Client: The target is a bacterial mRNA interferase. Its site mixes greasy side chains with charged groups and exposed backbone, so a binder has to cover the former without stranding the latter away from water.

The target sequence: MVPKRGDIIFLELNPRTGSEQSGYRPAIVISPEEYNRISNLTLICPITNKEKGWVFEVKLPPNLKTQGVILVDQIRAVDCRARKAKIVEQLPLDTLNEVLARLEPLLI

The starting minibinder: MRKKFFEKPFKAFEKALEKIKNRPDSKYSKEEIQKVYDKFKAKHDKYIKEENEKMAFRLHFAMLEEAVKMARN

Predicted complex (target, then binder):
């Protein structure tokens, strides 16, 4: 399975620090499929139910199976196969574009 | 390997580092920023020269992770 940009996945997450999300948790895929295929890594942003009102949080639309907020500033590269990732739905384009807009100020 | 394809992500990283350097409340010194730049520049040039596409893409991911981490602090 090669994830594509906009996929909402569940995967095994372990914190790099003690404060990050852990367990079998949802995330969205940011990186394009070609990058993911060639590198064997995928850029993801975790999803959490614990809103803090931070500017880099993007709320999921209410009509999705997955609920919570996307933590845009906790982007990380992961091996989706090693983490037993499963694609569960697609992030609507409007929400995906908002995530990408939040990332632009952090990058270029 | 398409060398031109990888120059845009590296340029974006350079600009991100410059933005972080110029923040009035930056926690990073000019020397720390330069060390980060030199590390990624060396790897970028190495993987481009070797035509190691897999590692070049992985380096792009690492650059994005580092830029986000630094911008957040």

Consultant: Every structure and binding effect here is a computed estimate, plausible but unmeasured. The binder lies on the site mainly through helix 3. Its F57, F61, L64 and V68 cover a largely nonpolar surface, while its R58, E65 and R72 hydrogen bond to the target's backbone. The baseline for each trial is the best design so far.

Client: I'm curious whether E53K with E65M holds the target more firmly than the baseline does.

Consultant: No, less firmly, by prediction. In helix 3, E53 rests against target I38, while E65 meets target R76 and hydrogen bonds to the backbone of A77. The variant has no reliable placement. Methionine may forfeit that bond, but the two replacements cannot be judged separately.

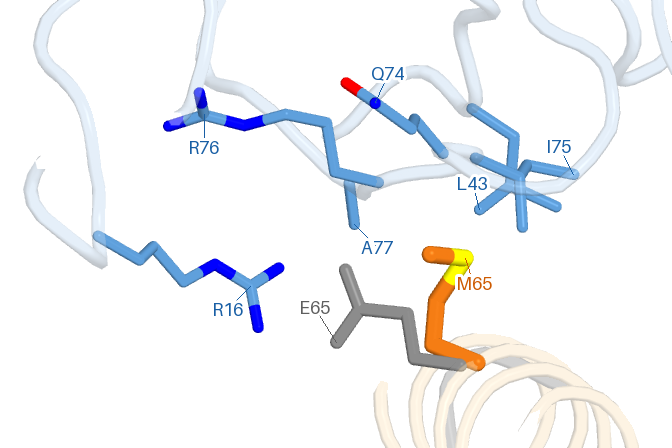
E65M is overlaid on the earlier pose near target R16, R76 and A77, with the old side chain gray, the new one orange and target residues blue. Throughout, dashed lines are the polar contacts of just the one model drawn; only those that persist from model to model count as bonds in the text.

Client: Rate R72N as positive, negative or null for affinity.

Consultant: Negative, the prediction says. R72, at the end of helix 3, lies against target W54 and D73 and bonds to the D73 backbone. With asparagine the pose is uncertain; it is probably too short to do the same.

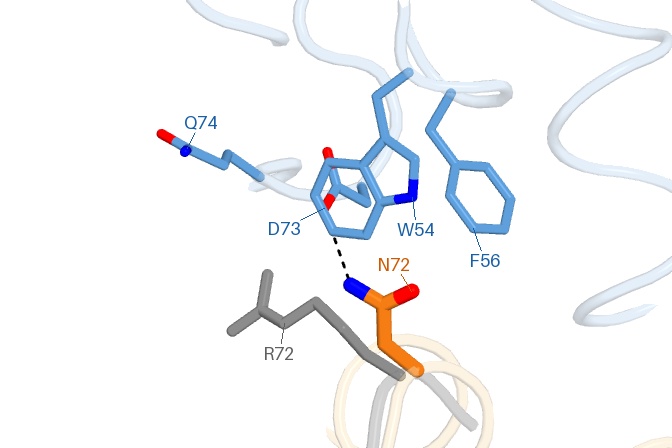
R72N is shown with target W54, F56 and D73.

Client: What consequence does F57D have for binding?

Consultant: Predicted binding becomes weaker. F57 in helix 3 covers target Y35 and I38, and the variant finds no dependable pose. A small, charged carboxylate is presumably a poor cover for that nonpolar patch.

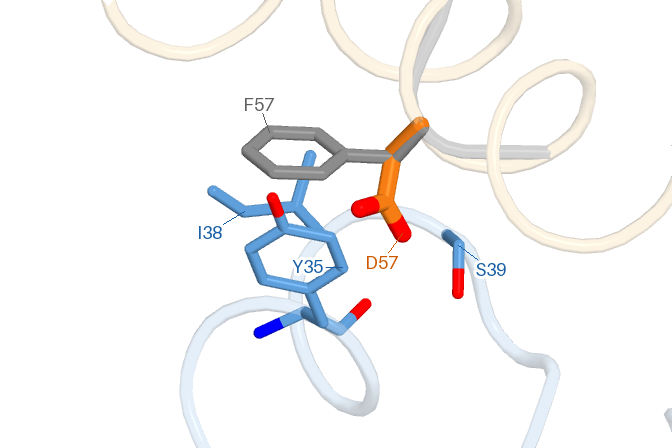
F57D is overlaid on the earlier pose beside target Y35, I38 and S39.

Client: Quick question: does F57R make it bind better?

Consultant: No, it is expected to bind worse, again without a clear pose. Since both charges lose, the likely need beside target Y35 and I38 is a hydrophobic surface like the original ring.

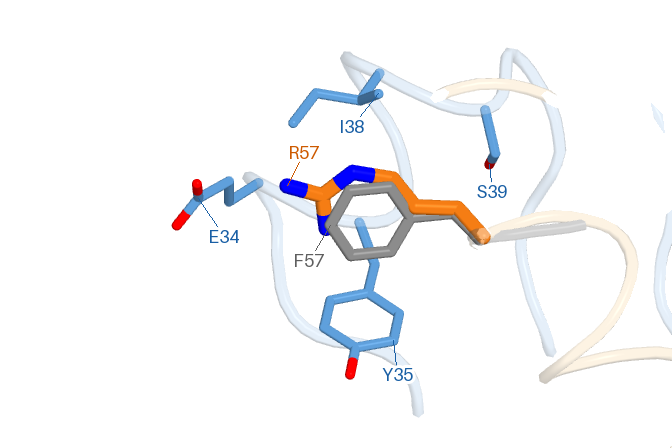
F57R is overlaid on the earlier pose beside target E34, Y35 and I38.

Client: I'm curious whether P9K leaves the target more firmly bound.

Consultant: Yes, more firmly in the prediction, and it joins the baseline. P9 in helix 1 only grazes target Y35, K9 makes no consistent contact, and binder A12 loses its contact with target I108. The contacts don't explain the gain. Removing a proline, which lacks a backbone NH, may steady the helix.

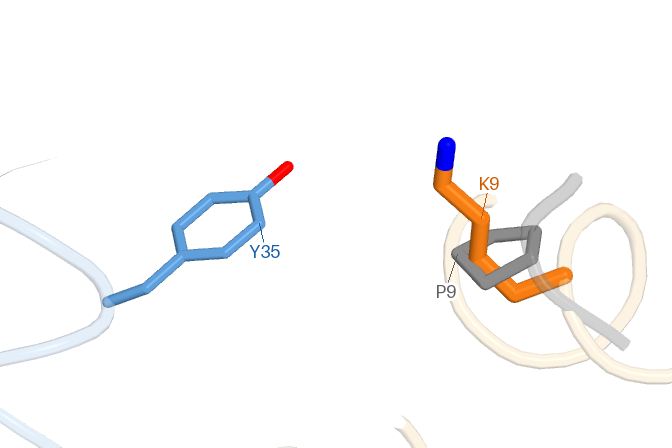
P9K is shown with target Y35.

Client: Is E65R positive, negative or null for affinity?

Consultant: Strongly negative, as computed. In this baseline E65 forms a salt bridge with target R16, lies against R76 and A77, and bonds to the A77 backbone. The variant cannot be placed with confidence. A positive charge beside those target arginines is probably repelled.

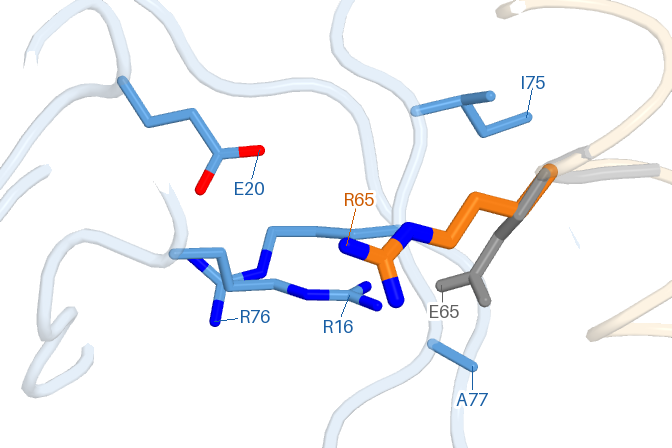
E65R is overlaid on the earlier pose near target R16, E20, R76 and A77.

Client: What does E65D do to binding?

Consultant: Predicted binding becomes much weaker, with no settled pose. Aspartate keeps the charge but is one carbon shorter, which suggests that reaching target R16 and the A77 backbone takes glutamate's length too.

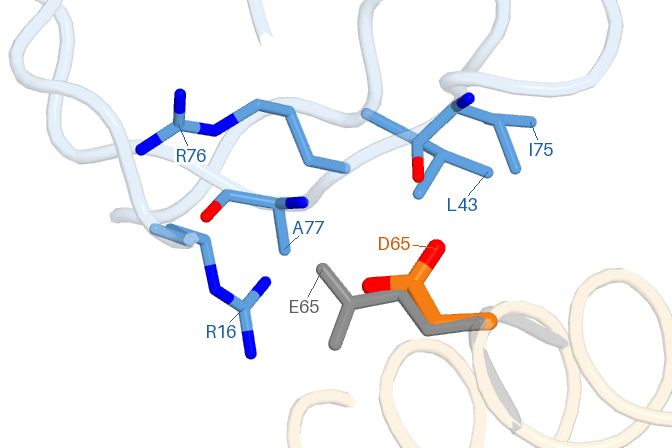
E65D is overlaid on the earlier pose near target R16, R76 and A77.

Client: Does F61Y with E65D make it bind better?

Consultant: No, it is predicted to bind far worse. F61 in helix 3 nestles among target S31, Y35, L41, L43 and A77, and the variant's placement is unreliable. Burying a hydroxyl could be costly, but E65D alone already loses heavily, so tyrosine's own effect is unknown.

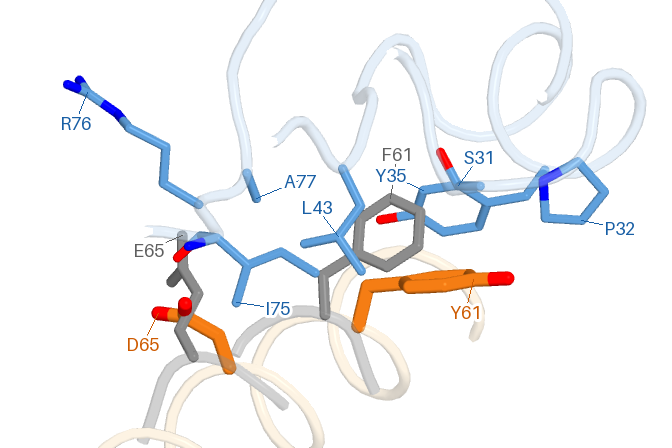
F61Y and E65D are shown with target S31, Y35, L43, R76 and A77.

Client: I wonder whether A12L holds the target more firmly than the baseline.

Consultant: Yes, more firmly as modelled, and it is carried forward. A12 in helix 1 merely brushes target L107, whereas leucine settles against target I108. The longer nonpolar side chain plausibly closes a gap at the target's greasy C-terminal end.

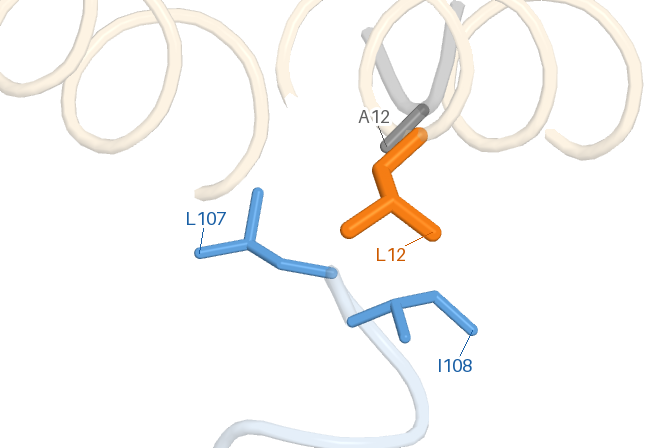
A12L is shown with target L107 and I108.

Client: Rate L12A with K21L for affinity.

Consultant: Strongly negative, by prediction. Alanine gives up the contact with target I108, while position 21, also in helix 1, has no lasting target contact as either residue. The lost contact could matter, as could swapping a lysine for a greasy residue; this trial cannot divide the blame.

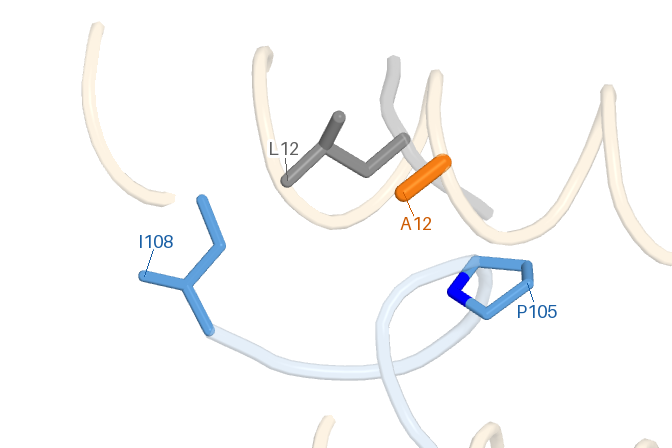
L12A is shown with target P105 and I108.

Client: What consequence does F40L have?

Consultant: Binding is expected to weaken. Neither residue at this helix 2 position engages the target, so the contacts offer no explanation. Phenylalanine may help support the binder's own fold.

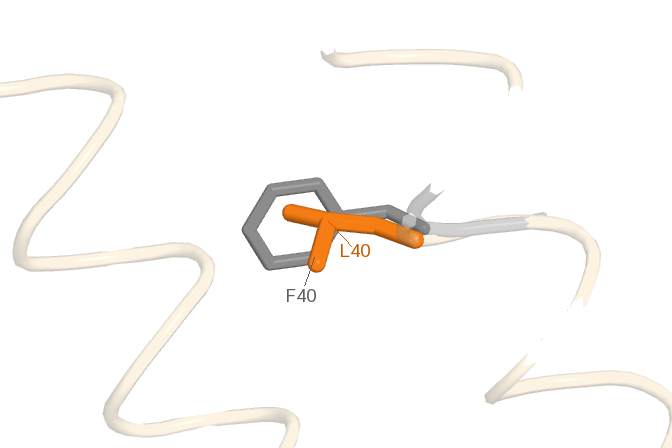
F40L is shown with no target residue near enough to draw.

Client: Quick question: does H60I with F61S improve binding?

Consultant: No, modelled binding is far worse. In helix 3, H60 leans on target Y35, while isoleucine only skims target L107. Serine at 61 hydrogen bonds to target Y35 and still meets L43, but loses the ring's contacts with S31, L41, T42 and A77. Binder F5 also comes away from target Y35. The vacated pocket is a plausible cause, though neither replacement is isolated.

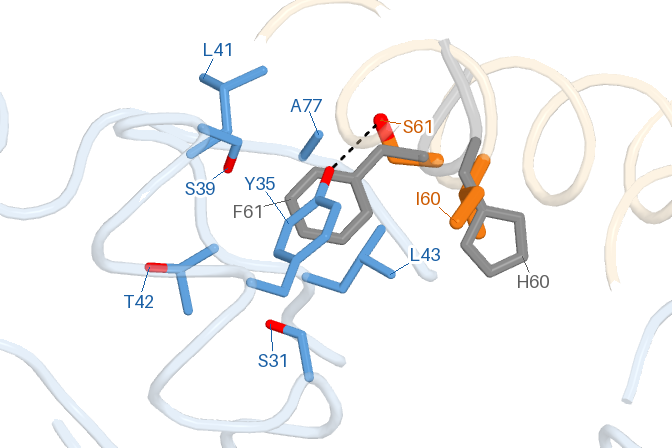
F61S and H60I are shown with target S31, Y35, L41, L43 and A77.

Client: I'm curious whether A42K with H60L gives a firmer hold.

Consultant: Yes, the predicted hold is firmer, and both enter the baseline. Leucine at 60 keeps histidine's contact with target Y35 and adds target L107, spanning two hydrophobic side chains. Position 42 in helix 2 makes no regular target contact before or after. That points toward leucine, but a contribution from A42K cannot be excluded.

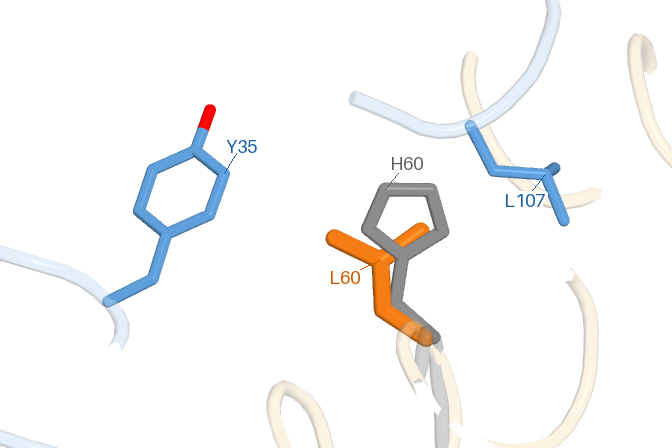
H60L is shown with target Y35 and L107.

Client: Rate L60Q as positive, negative or null.

Consultant: Negative, according to the prediction. Glutamine loses target L107 and scarcely reaches Y35. This single replacement supports the idea that leucine suits that surface better than a polar side chain does.

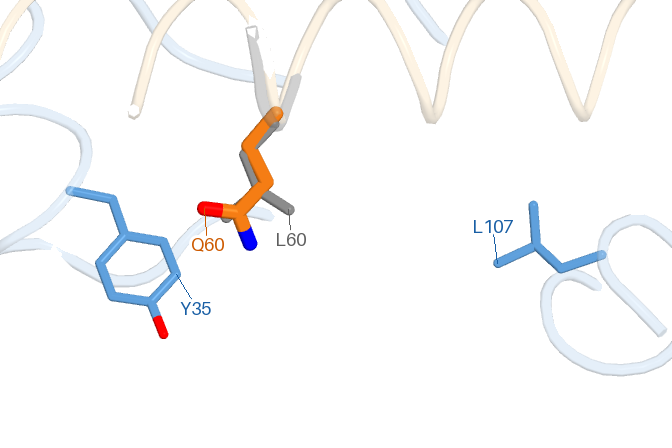
L60Q is shown with target Y35 and L107.

Client: What consequence does E53M have for binding?

Consultant: Essentially none is predicted, so the baseline keeps E53. Both side chains rest against target I38 from early in helix 3, suggesting that this contact does not need the charge.

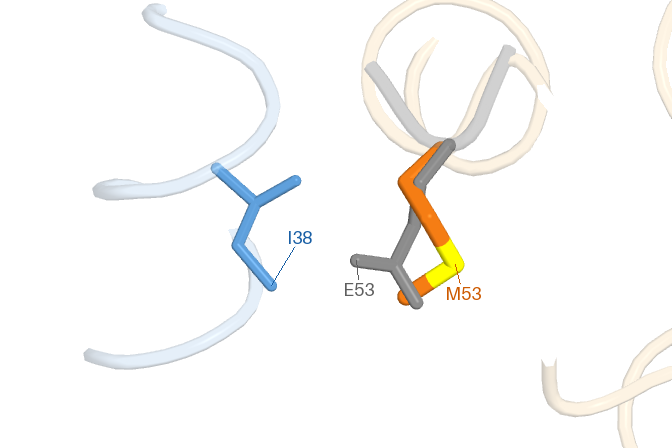
E53M is shown with target I38.

Client: Does L12A alone make it bind better?

Consultant: No, predicted binding stays about the same, and L12 is kept. In this baseline leucine only grazes target L106 and L107, and alanine similarly grazes L107 and I108. Leucine's earlier benefit seems to depend on its surroundings. This also casts suspicion on K21L in the earlier pair, although the baseline has changed since.

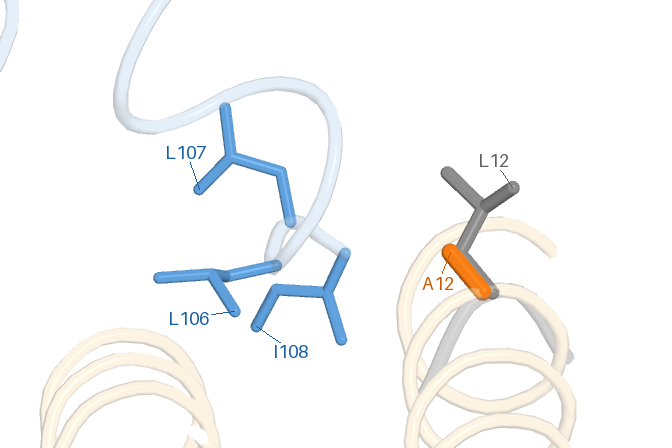
L12A is shown with target L106, L107 and I108.

Client: Which design comes out best overall?

Consultant: The one carrying P9K, A12L, A42K and H60L. It is predicted to bind far better than the start, with a confidently modelled interface.

Its sequence: MRKKFFEKKFKLFEKALEKIKNRPDSKYSKEEIQKVYDKFKKKHDKYIKEENEKMAFRLLFAMLEEAVKMARN

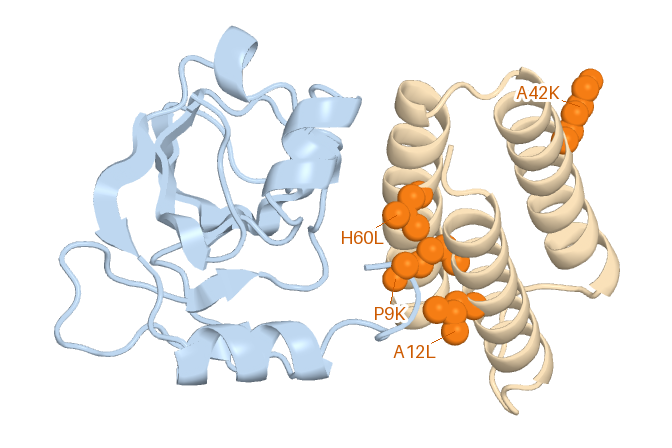
The whole final complex is shown with the target pale blue, the binder pale orange and side chains that differ from the start as orange spheres.

Client: So what does this target want from a binder?

Consultant: The predictions favor a hydrophobic face on helix 3: F57 over target Y35 and I38, L60 between target Y35 and L107, and F61 in the pocket around target L41 and L43, though F61 is only ever replaced alongside another residue. Binder L64 and V68 extend that face over target I75, but are untested.

They also favor long polar side chains that reach the target's backbone: glutamate at 65 for target A77, beside R76, and arginine at 72 for target D73, with which it also forms a salt bridge in the final design.

Helix 1 adds support and fares better with lysine than proline at 9. In the final model, K9 lies against target L107 and I108 and bonds to the I108 backbone. Binder F5 and F13 meet target Y35 and L107 respectively, and binder R2, in the preceding loop, pairs with target E34. Position 12 by then tolerates alanine, and 53 accepts methionine.

The predictions disfavor either charge at 57, glutamine at 60, a shorter or positive side chain at 65, and asparagine at 72. They also favor keeping F40 over leucine, even though it lies outside the interface.